# Substitutions in an antibody Fv against an HxlR family regulator

The target is a bacterial transcriptional regulator of the HxlR family: MEKYRSRCAINLAVEVFGDKWSLIIIRDMMFGGKRHFRELLQSDEKISSNILTDRLNMLEREGVISKDSDPEHKQKIIYRLTQKGIDLLPIIIQAVIWSFKYMPFDPEVNRHAKMIVEGGPEVLETVMQQLRKEHLKN

The starting Fv, numbered sequentially along each chain: VH: EVQLVESGGGLVQPGGSLRLSCAASGLDLLIHVMSWVRQAPGKGLEWVSVFTFYRETQNADSVKGRFTISRDNSKNTLYLQMNSLRAEDTAVYYCARIKSLGRLSVWGQGTTVTVSS VL: DIQMTQSPSSLSASVGDRVTITCRASQSDIDNLNWYQQKPGKAPKLLIYAFDNLKSGVPSRFSGSGSGTDFTLTISSLQPEDFAIYYCQEVDLSTGVLTFGPGTKVDIK

All structures and binding effects described here come from computation rather than measurement.

## Trial 1: heavy D28→L, heavy F53→L, light F51→E

The predicted outcome of heavy D28→L, heavy F53→L and light F51→E is a gain in binding. In CDR-H1, heavy D28 rests against target Q130, whereas leucine also reaches T126 and V127 along that helix. In CDR-H2, heavy L53 stays against target F31, H112, A113 and I116, but gives up a backbone hydrogen bond to H112. In CDR-L2, light E51 turns a glancing contact with target R38 into a salt bridge. Broader packing and charge pairing plausibly help, though their effects cannot be separated. This design becomes the parent sequence, the best so far, on which further trials build.

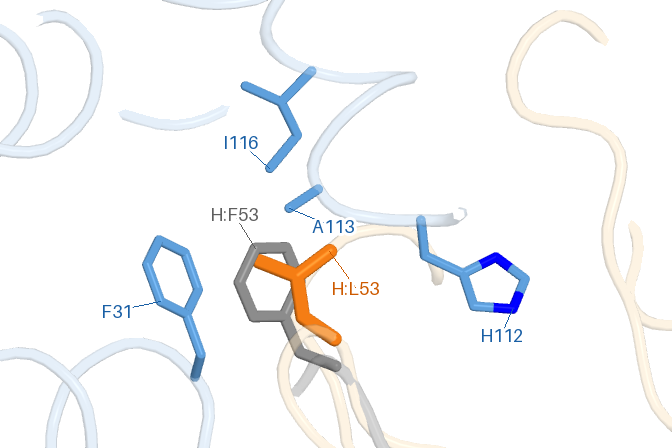
Heavy F53→L beside target F31, H112, A113 and I116, with the old side chain gray, the new one orange and target residues blue. Dashes in these pictures mark polar contacts in a single prediction; the discussion ignores those that don't recur across predictions.

## Trial 2: light D52→F

Applied to this binder, light D52→F is predicted to be detrimental to binding. The CDR-L2 aspartate hydrogen-bonds to target H73, while phenylalanine simply lies against H73 and K76. This polar, basic patch seems to prefer a carboxylate to a nonpolar ring. The parent sequence keeps light D52.

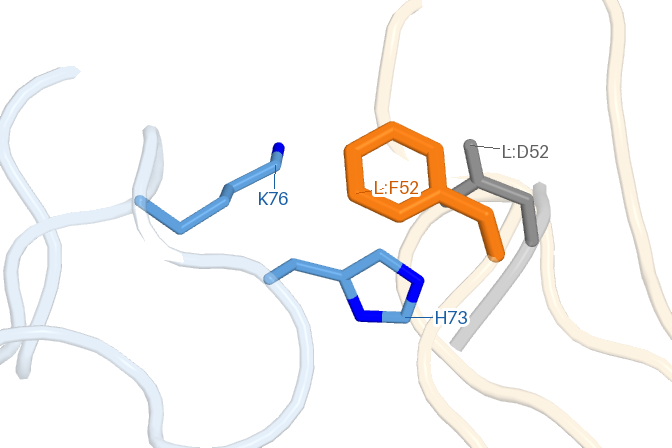
Light D52→F beside target H73 and K76.

## Trial 3: heavy V33→T, heavy L53→M, light L93→R

When heavy V33→T, heavy L53→M and light L93→R are applied, modelled binding weakens sharply. In the parent sequence, heavy V33 meets target G32, heavy L53 sits between target F31 and the H112 helix, and light L93 lies across target R38, E39 and Q42. The variant cannot be placed reliably on the target, so its contacts offer no explanation. None is kept.

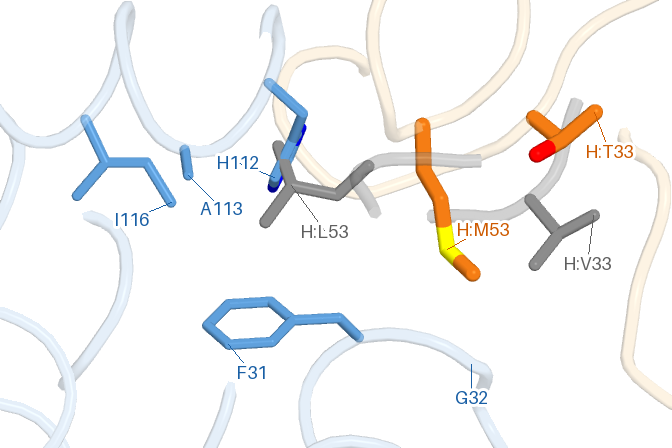
Heavy L53→M and V33→T near target F31, G32, H112, A113 and I116.

## Trial 4: heavy Y54→V

With heavy Y54→V included, the binder is expected to underperform the parent sequence. This CDR-H2 tyrosine covers target R27, D28, F31 and G32 and hydrogen-bonds to target D28. Valine only grazes target R27 and V109, and is probably too short to fill the ring's space. It is discarded.

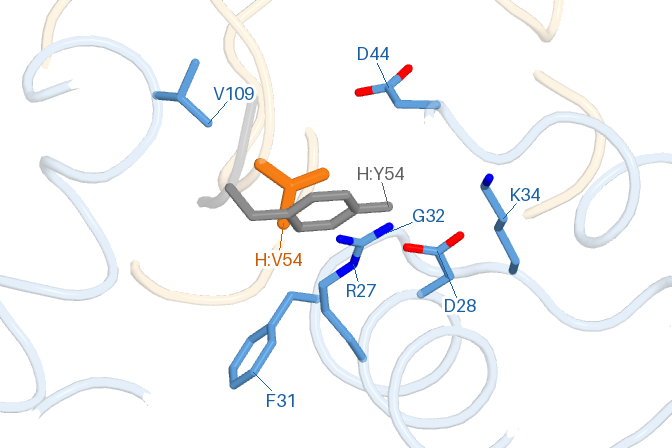
Heavy Y54→V among target R27, D28, F31, G32 and V109.

## Trial 5: heavy Y54→F

Heavy Y54→F renders the binder more potent in the prediction. Losing the hydroxyl removes the hydrogen bond to target D28, and the ring now settles against target F31, V96 and A113. Taken with the valine result, this suggests that a large ring in nonpolar surroundings matters more than that bond. Heavy F54 joins the parent sequence.

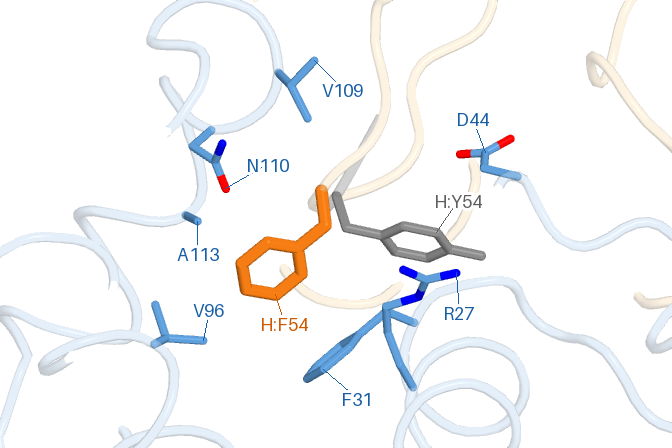
Heavy Y54→F with target F31, V96, A113 and their neighbors.

## Trial 6: heavy T52→L, light S94→A

The thing to know about heavy T52→L with light S94→A is that the pair greatly weakens the computed interaction. Heavy T52 brushes target F31 and G32, but leucine finds no stable partner. In CDR-L3, alanine retains little of the serine's contact with target Q42. Although some contacts form elsewhere, heavy F54 leaves target V96 and heavy L28 loses a backbone hydrogen bond to target Q130, so the damage may be indirect. Both are dropped.

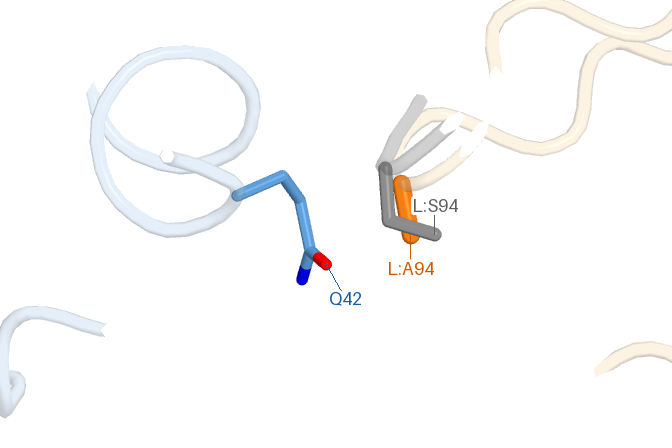
Light S94→A beside target Q42.

## Trial 7: heavy R55→K, heavy R103→V, light S56→V

The predicted outcome of heavy R55→K, heavy R103→V and light S56→V is a large loss of binding. Lysine preserves the salt bridge to target D44, heavy position 103 has no lasting target contact either way, and light V56 loses only a faint touch on target E72. These contacts do not explain the loss. The parent sequence stands.

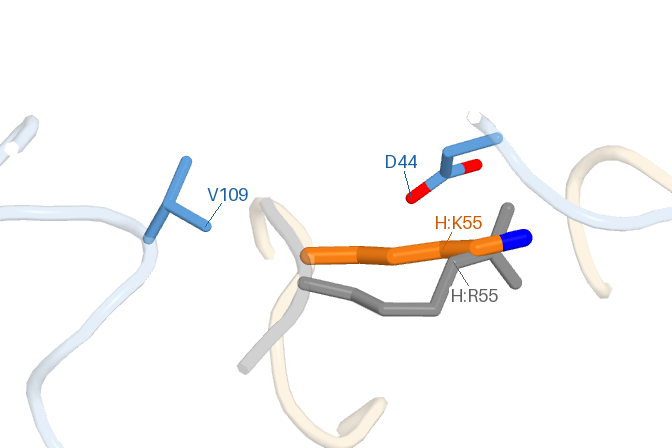
Heavy R55→K near target D44 and V109.

## Trial 8: heavy R55→L

Applied alone, heavy R55→L is predicted to be highly detrimental to binding. Leucine cannot replace this CDR-H2 salt bridge to target D44 and makes no persistent contact of its own. Heavy F54 also slips off target V96. The arginine probably supplies a complementary charge and helps seat its loop, and it is retained.

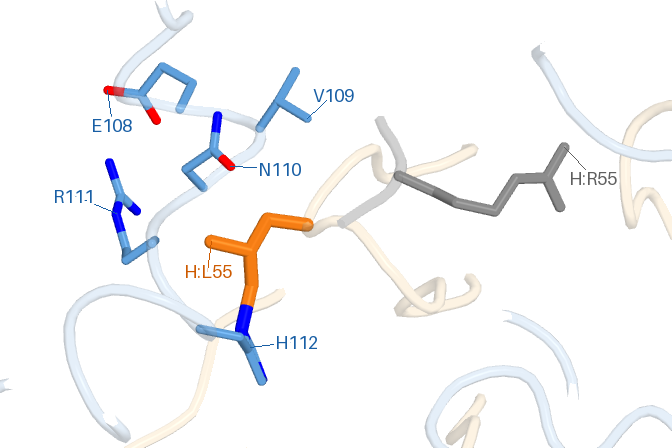
Heavy R55→L near target E108 through H112, with the old binder laid onto the new pose.

## Trial 9: heavy I31→L, light N32→Q, light E51→Q

When heavy I31→L, light N32→Q and light E51→Q are applied, binding is expected to weaken greatly. Heavy I31 nestles among target F31, V127, Q130 and L131, while light N32 and E51 hold target R38 by a hydrogen bond and a salt bridge, respectively. Altered shape or lost charge could matter, but no dependable bound structure emerges to show which. All are rejected.

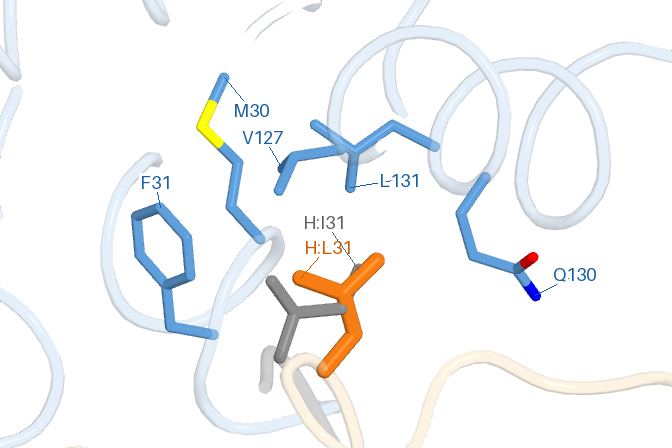
Heavy I31→L among target M30, F31, V127, Q130 and L131.

## Trial 10: heavy T52→Y, light S94→L

With heavy T52→Y and light S94→L included, the binder is predicted to track the parent sequence closely. Tyrosine trades marginal contact with target F31 and G32 for marginal contact with H112, and leucine stays against target Q42. Heavy R55 gains a backbone hydrogen bond with target V109 while light N32 loses its bond to target R38, changes that may cancel. The parent sequence is unchanged.

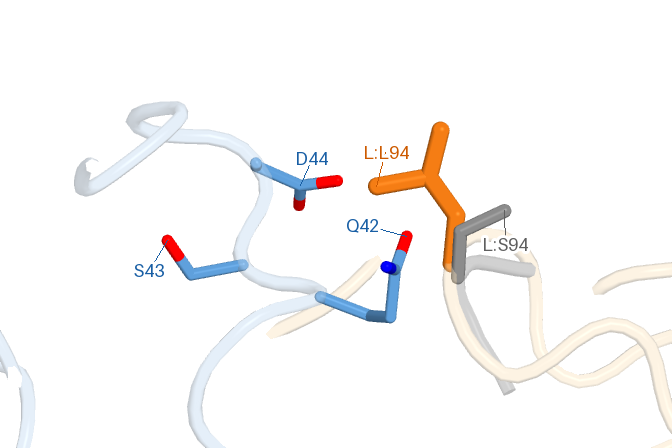
Light S94→L beside target Q42, S43 and D44.

## Trial 11: heavy R55→W, heavy L101→E, light N53→T

Heavy R55→W, heavy L101→E and light N53→T render the modelled binder far less potent. Tryptophan removes the charge that pairs with target D44. In CDR-H3, heavy L101 lies on target H36, R38 and E39, where glutamate might be repelled by E39. Light N53 merely skims target E72, H73 and K74. The new complex is too uncertain to assign blame, and nothing carries forward.

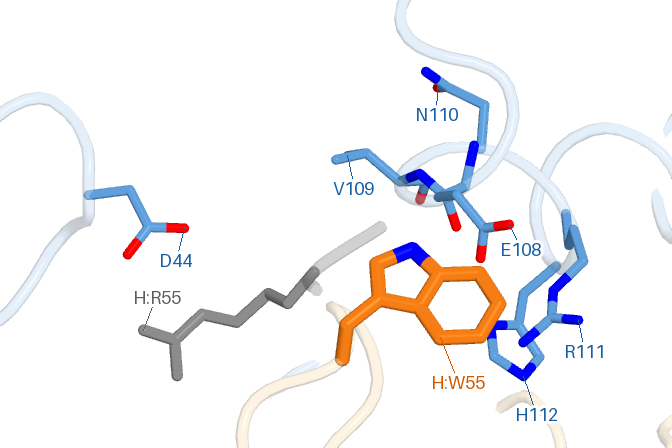
Heavy R55→W near target D44 and E108 through H112.

## Trial 12: heavy V33→F, light L54→Y

The point about heavy V33→F with light L54→Y is that they severely weaken the predicted interaction. Phenylalanine still meets target G32, while tyrosine loses a slight contact with target E72. The binder shifts, pulling heavy F54 from target V96 and A113 and breaking the backbone hydrogen bond from heavy L28 to target Q130. Extra bulk against the target's glycine may lever the surfaces apart. Neither is kept.

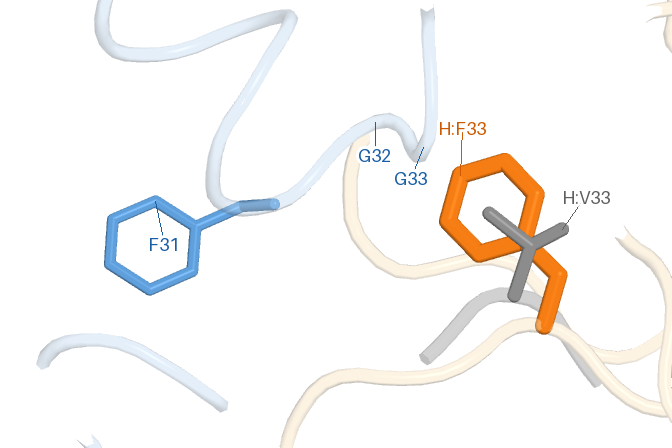
Heavy V33→F beside target F31, G32 and G33.

## Trial 13: heavy V33→I, heavy T57→I, light L54→E

The computed outcome of heavy V33→I, heavy T57→I and light L54→E is a loss of binding. Heavy I33 remains on target G32, heavy I57 newly grazes target R111, and light E54 no longer reaches target E72. The binder moves again, and heavy F54 leaves target V96. This fits limited room at heavy position 33, although both shifted designs also alter light L54. The parent sequence stays.

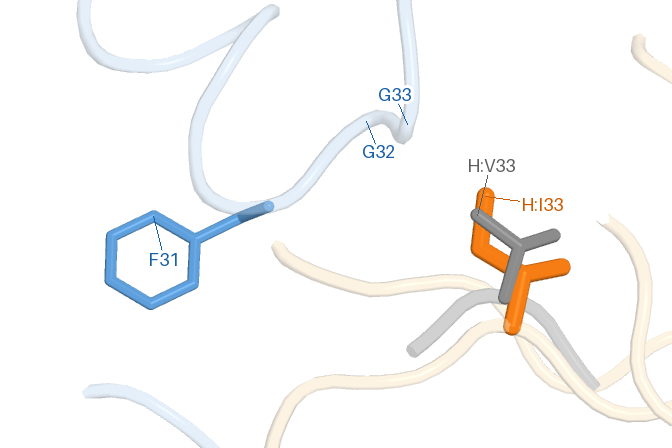
Heavy V33→I beside target F31, G32 and G33.

## Trial 14: heavy E56→P, light N53→T

Applied together, heavy E56→P and light N53→T are predicted to be beneficial for binding. Proline rests against target V109, which the CDR-H2 glutamate hardly reaches, and its nonpolar ring plausibly suits valine better. Light T53 exchanges loose contacts with target E72, H73 and K74 for a hydrogen bond to K76. Heavy H32 also gains contact with target Q130. Either substitution could be responsible, and both enter the parent sequence.

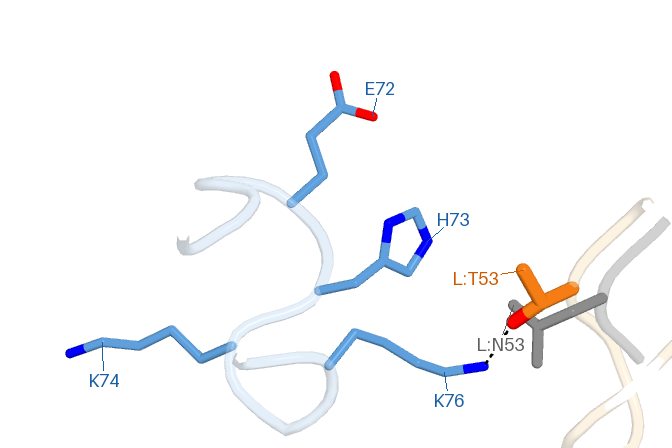
Light N53→T near target E72, H73, K74 and K76.

## Trial 15: heavy R55→Q, light S94→K, light G96→Y

When heavy R55→Q, light S94→K and light G96→Y are applied, binding is expected to weaken. Glutamine reduces the salt bridge with target D44 to a hydrogen bond. Light K94 pairs with D44 in place of the serine's contact with target Q42, and light Y96 just reaches target K34. Heavy V33, F51 and F54 lose contact with target G32, H112 and V96, respectively. The relocated salt bridge apparently fails to compensate, and the parent sequence is retained.

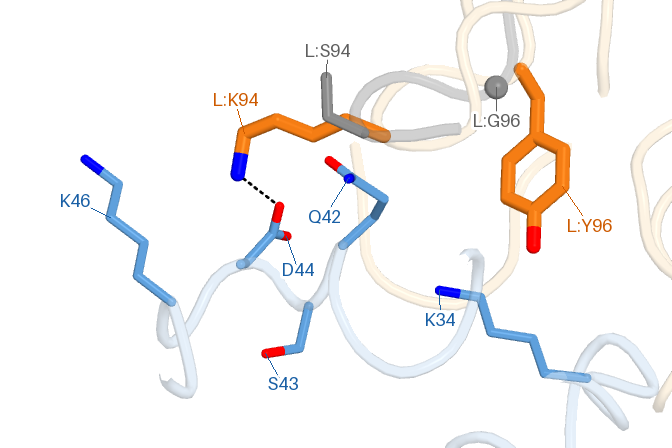
Light S94→K and G96→Y near target K34, Q42, S43, D44 and K46.

## The final design

The best design comes from trial 14 and is predicted to bind far better than the start. It carries heavy D28→L, F53→L, Y54→F and E56→P, with light F51→E and N53→T.

Its sequence: VH: EVQLVESGGGLVQPGGSLRLSCAASGLLLLIHVMSWVRQAPGKGLEWVSVFTLFRPTQNADSVKGRFTISRDNSKNTLYLQMNSLRAEDTAVYYCARIKSLGRLSVWGQGTTVTVSS VL: DIQMTQSPSSLSASVGDRVTITCRASQSDIDNLNWYQQKPGKAPKLLIYAEDTLKSGVPSRFSGSGSGTDFTLTISSLQPEDFAIYYCQEVDLSTGVLTFGPGTKVDIK

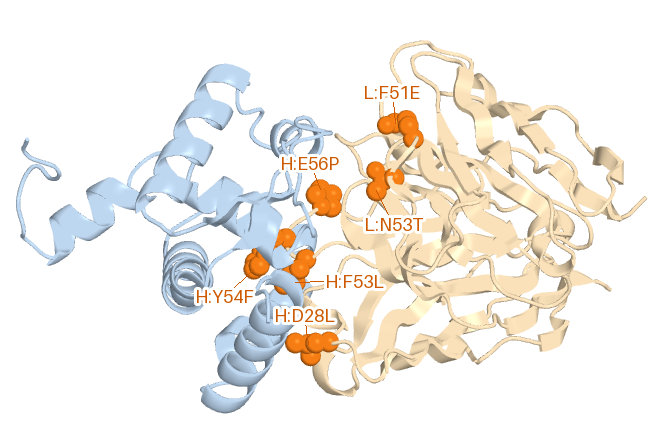
The final complex, with the target pale blue, the binder pale orange and side chains that differ from the start as orange spheres.

## What this target wants from a binder

The predictions favor nonpolar side chains around target F31 and the nearby helices: heavy L28 and I31 against target V127 and Q130, heavy L53 against target F31 and H112, and heavy P56 against target V109. The clearest evidence is at heavy 54, where phenylalanine outperforms tyrosine and valine falls short of both.

Around this core, they favor complementary charges and hydrogen bonds. Single substitutions support heavy R55 opposite target D44, and light D52 beside target H73 and K76. Light E51 with target R38 and light T53 with target K76 are supported only in combinations. Heavy R97 pairs with target E134 but is untested, while heavy L101 and light L93 cover target R38 and E39.

The predictions disfavor nonpolar replacements for heavy R55 or light D52, and losing the ring at heavy 54. More tentatively, they argue against enlarging heavy V33, where the binder meets the target's backbone.